Biochemist: The target is 5-formyltetrahydrofolate cyclo-ligase from Bacillota.

Target sequence: MAKDELRRRLKQERRAVPEALREEWDQALCEHLTGWEVYREAKRCMTYLAFAWEINTWPLVKRMWKDGKEVYVPVTRPGRRLVPLLFGPDTKLAKAPFGMEEPVDSPELHPGELDLVIVPGLAFSPEGYRIGFGGGYYDRFLPQAGGVSVGVCYSQFIQPLPVEPWDVPVEYLCTELGIRRKQFPSEEITP

Starting binder: SNEEYYNKNVKIGDEIMTVIMAIEQILASGKLGKKERKEIERLVKEYRKLDRKEDKVLKEWNASQ

All structures and binding effects here are computed, not measured.

I need a binder at least as good as the starting design. Is M21L predicted to clear that bar?

Structural biologist: Yes, it roughly matches it. On the binder's first helix, M21 lies against target K11, Q12 and R15. The shorter leucine keeps only K11, apparently at little cost. The starting design remains the current lead.

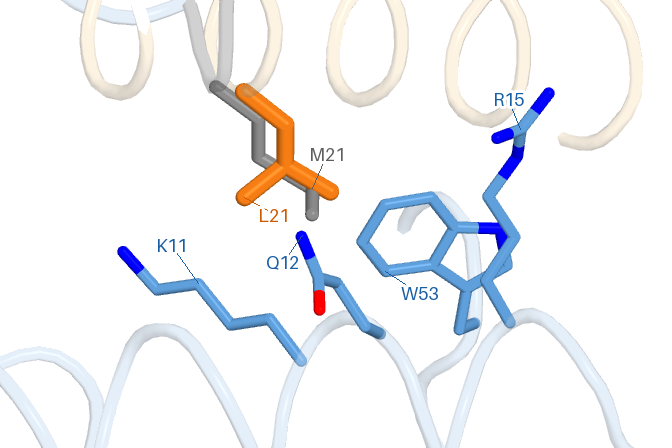
M21L beside target K11, Q12, R15 and W53, with the old side chain gray, the new orange and target residues blue. Only one of the repeated predictions is pictured each time, with dashes for its possible hydrogen bonds; the text follows the consensus of the predictions, so the two can differ.

Biochemist: Does N9V retain, exceed or fall short of the current lead's predicted binding?

Structural biologist: It falls short. Binder N9, in the first helix, hydrogen-bonds to target E101. Valine cannot, and it suits helices poorly, but the mutant has no reliable placement, so the cause is uncertain.

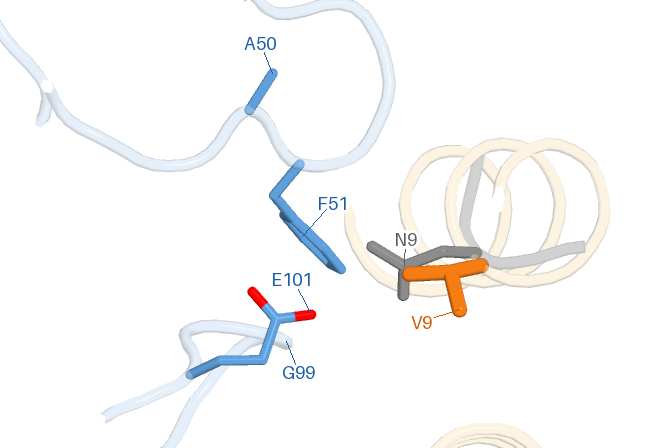
N9V laid onto the earlier design's pose, near target A50, F51, G99 and E101.

Biochemist: Consider E24M+L58I. Does it raise, lower or preserve predicted binding?

Structural biologist: It lowers it. Binder E24 forms a salt bridge with target K11, while L58, in the second helix, rests on target L93, A94 and K95. The mutant cannot be positioned confidently, and either replacement could be responsible.

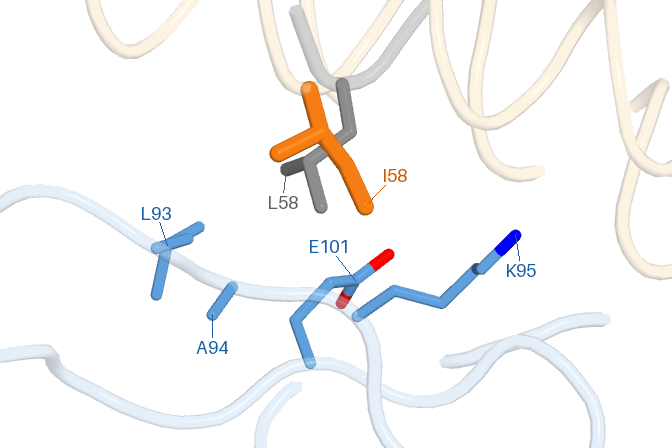
L58I near target L93, A94, K95 and E101.

Biochemist: Does D14Q damage binding in the predictions?

Structural biologist: It does; binding suffers. Binder D14, in the first helix, only grazes target R15, A52 and W53. Losing a negative charge near arginine might matter, but the mutant's pose is too uncertain to tell.

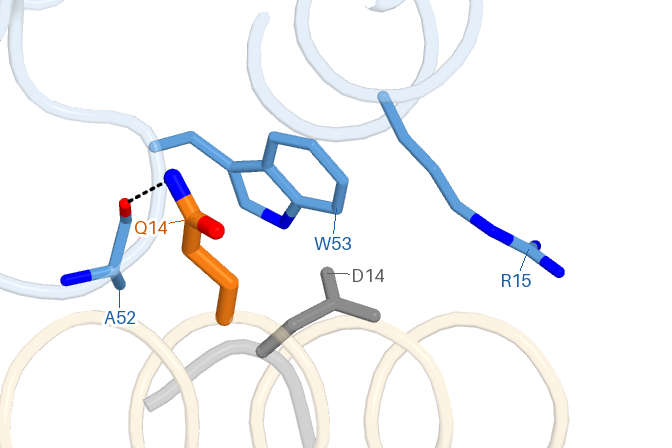
D14Q near target R15, A52 and W53.

Biochemist: Is N62E expected to outperform the current lead?

Structural biologist: No, it underperforms. Near the end of the binder's second helix, N62 contacts target K92 and hydrogen-bonds to the L93 backbone. A longer, charged side chain may fit this loop poorly, though no dependable pose emerges.

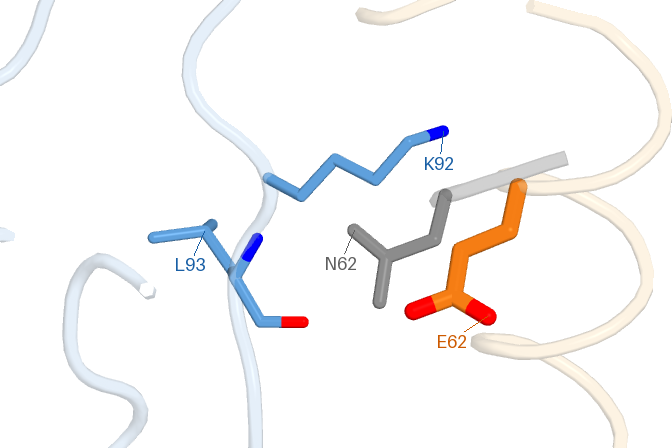
N62E beside target K92 and L93.

Biochemist: Is V10R+E54M predicted to be at least as good?

Structural biologist: Yes, and better, so it becomes the current lead. Binder V10 only brushes target A52; arginine packs there and pairs with target E19, though it approaches the like-charged R22. In the second helix, methionine replaces a glutamate uncomfortably near target E101 and reaches target F51. Either replacement could drive the gain, which comes despite losing binder N9's hydrogen bond.

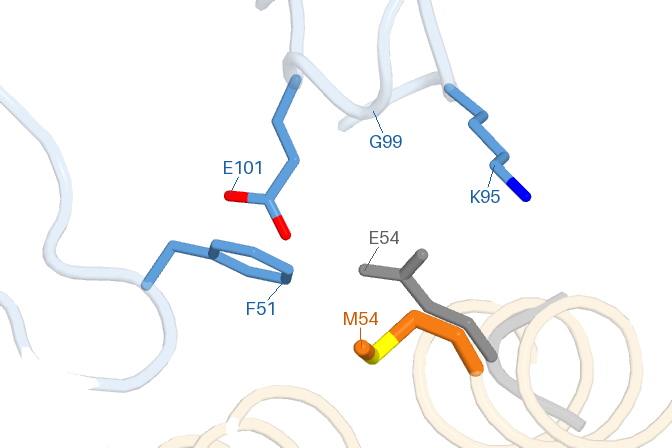
E54M among target F51, K95, G99 and E101.

Biochemist: Does D14E retain, exceed or fall short of that predicted binding?

Structural biologist: It exceeds it and is carried forward. In the current lead, binder D14 forms a salt bridge with target R22. Glutamate keeps that and also packs against target A52 and W53, probably thanks to its extra methylene.

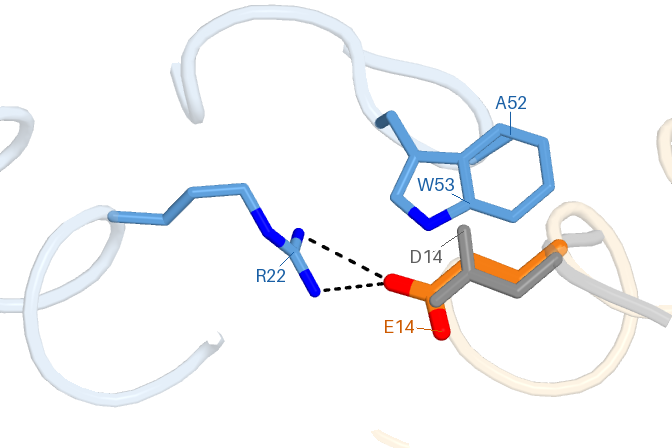
D14E beside target R22, A52 and W53.

Biochemist: Consider R10N. What happens to predicted binding?

Structural biologist: It is preserved. Binder R10 now pairs with target D26 and touches N56, but remains near the positive R22. Asparagine instead packs on target A52 and hydrogen-bonds to its backbone. The trade looks even, and R10 stays.

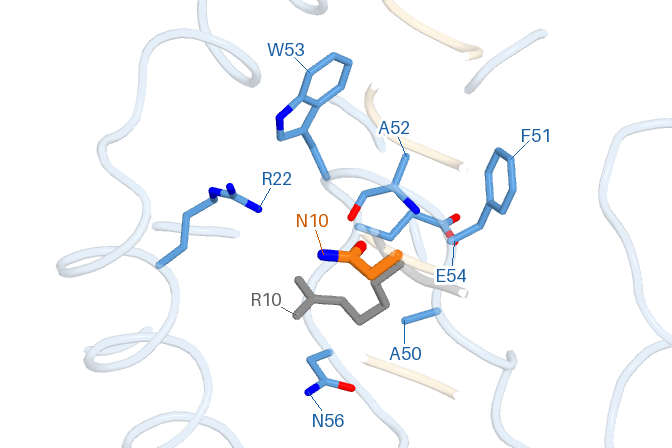
R10N near target R22, A50, F51, A52, W53 and N56.

Biochemist: Does N62S damage predicted binding?

Structural biologist: It doesn't; binding is stable. Serine gives up the contact with target K92 and the hydrogen bond to L93, while contacts elsewhere rearrange. That bond seems dispensable, so glutamate's earlier trouble may reflect size or charge. The current lead keeps N62.

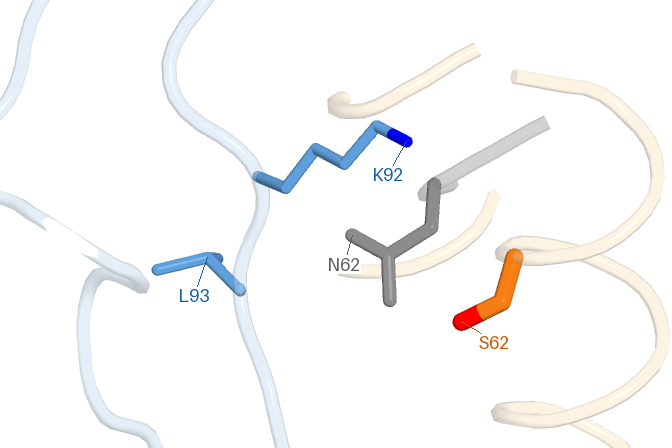
N62S beside target K92 and L93.

Biochemist: Is T18V expected to outperform the current lead?

Structural biologist: Yes, and it takes over. Binder T18, midway along the first helix, hardly meets target R15 and W53, whereas valine packs against both. Exchanging a hydroxyl for a methyl plausibly suits the tryptophan ring and the arginine's hydrocarbon stem.

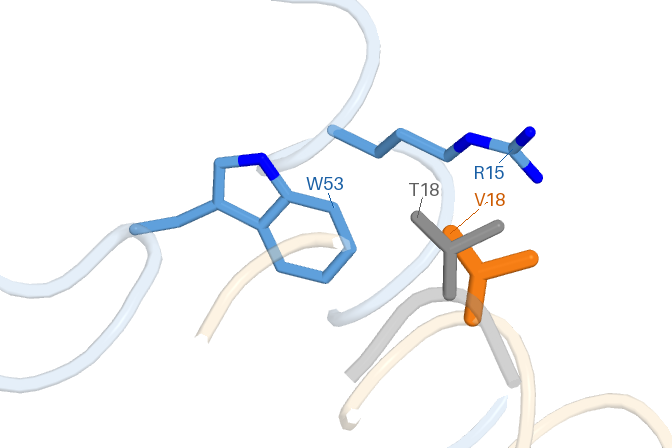
T18V beside target R15 and W53.

Biochemist: Does E24W at least match the current lead in the predictions?

Structural biologist: No, it falls far short. The salt bridge to target K11 disappears, and tryptophan finds no lasting contact in return. Binder M17 also loses target K11, and binder M21 loses Q12. With the earlier mutant containing E24M, this suggests the charge pair matters.

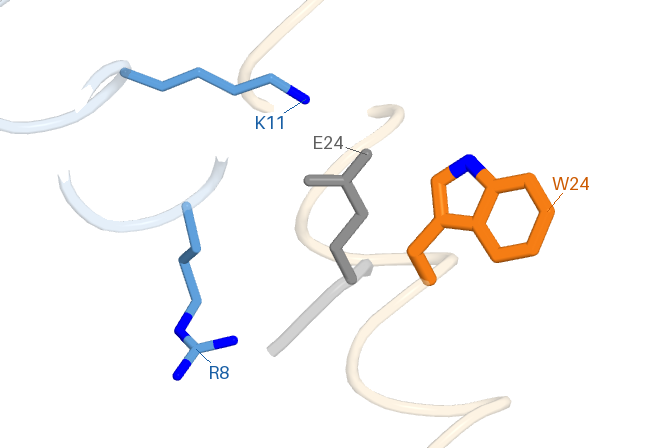
E24W near target R8 and K11.

Biochemist: How does I20F compare in predicted binding?

Structural biologist: It falls short. Binder I20, in the first helix, only skims target F98. Phenylalanine packs against it, but binder M54 loses target F51, and binder W61 loses target W58 and F87. The larger ring may unsettle the second helix.

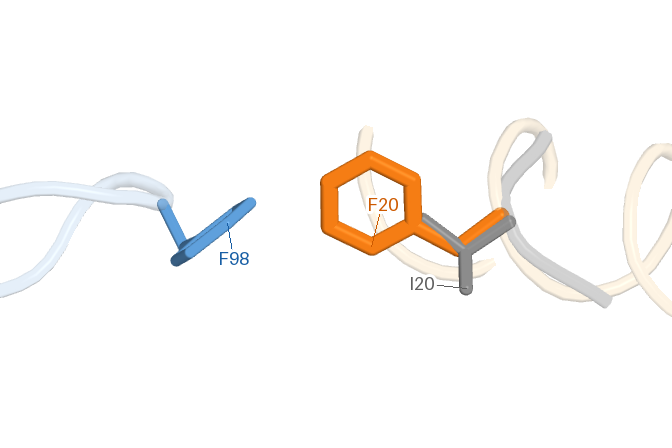
I20F beside target F98.

Biochemist: Consider N9L+R42K+M54Y. Does it raise, lower or preserve predicted binding?

Structural biologist: It raises it, and all three are carried forward. Binder M54 touches target F51 and K95; tyrosine packs against F51, F98 and E101 and hydrogen-bonds to E101. Binder L9 loses asparagine's faint contacts, and position 42 has no stable target contact with either residue. Tyrosine is the likeliest contributor, but no mutant isolates it.

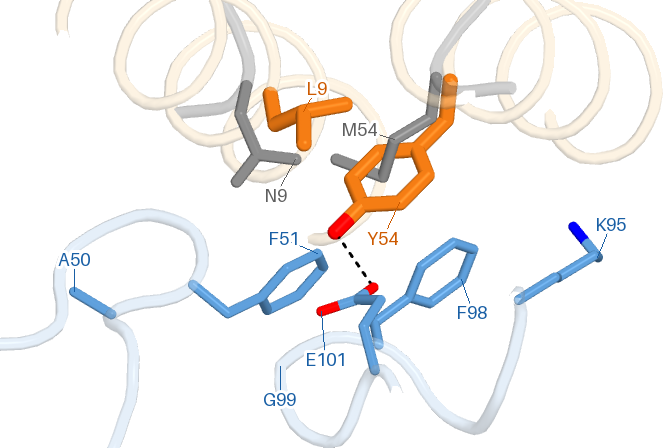
M54Y and N9L near target A50, F51, K95, F98, G99 and E101.

Biochemist: Is K11M+E14Q predicted to damage binding?

Structural biologist: It isn't; binding is stable. Binder K11 and E14 lose their salt bridges to target E19 and R22, respectively. Methionine makes no lasting contact, but glutamine still packs on target A52 and W53 and hydrogen-bonds to both, perhaps compensating. Glutamine fared worse in the starting design, so context seems to matter. The current lead is unchanged.

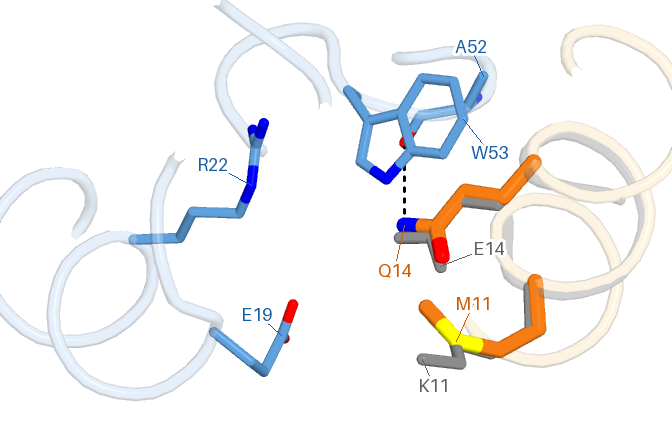
E14Q and K11M near target E19, R22, A52 and W53.

Biochemist: Is L58F expected to outperform the current lead?

Structural biologist: No, it underperforms. Binder L58 here touches only target K95, and phenylalanine adds L93 and A94. However, binder I16 and Y47 both lose target F98, and binder N2 loses its hydrogen bond to the target P89 backbone. The extra bulk may shift the whole binder.

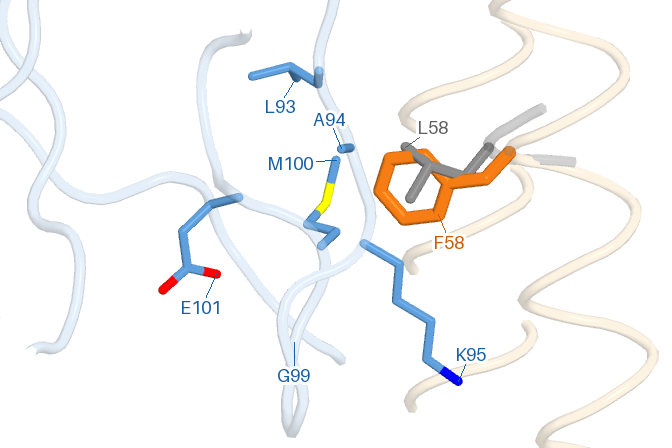
L58F near target L93, A94, K95, G99, M100 and E101.

Biochemist: Which design comes out best overall?

Structural biologist: The one carrying N9L+V10R+D14E+T18V+R42K+E54Y. Its predicted binding is far better than the starting design's, and its interface is modelled with confidence.

Final binder: SNEEYYNKLRKIGEEIMVVIMAIEQILASGKLGKKERKEIEKLVKEYRKLDRKYDKVLKEWNASQ

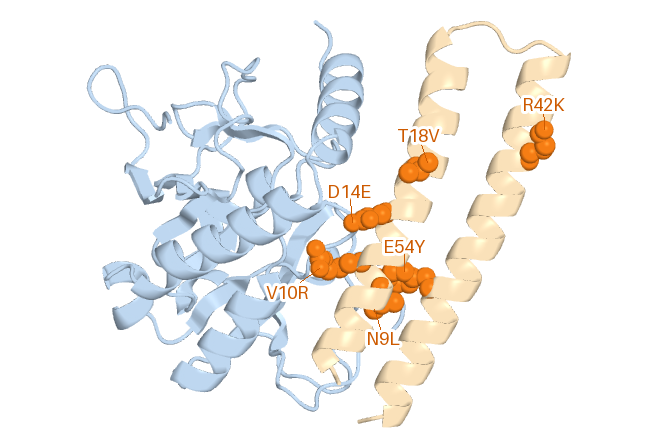
The final complex, with the target pale blue, the binder pale orange and side chains that differ from the start as orange spheres.

Biochemist: What does this target want from a binder?

Structural biologist: The predictions favor nonpolar packing around target F51, W53 and F98, supplied by binder I16, M17, V18, M21 and Y47. Tyrosine at binder position 54 appears to suit both the aromatic rings and target E101. Binder Y6 and W61 add contacts at target W58.

Around that core, they favor glutamate at binder position 24, facing target K11, and a long polar side chain at 14, reaching target A52 and W53, with glutamate also pairing with R22. Binder position 10 accepts arginine or asparagine, 21 methionine or leucine, and 62 asparagine or serine.

They disfavor valine at binder position 9, glutamate at 62, phenylalanine at 20 or 58, and especially tryptophan at 24. A larger side chain can gain contacts locally while the rest of the interface loses its own.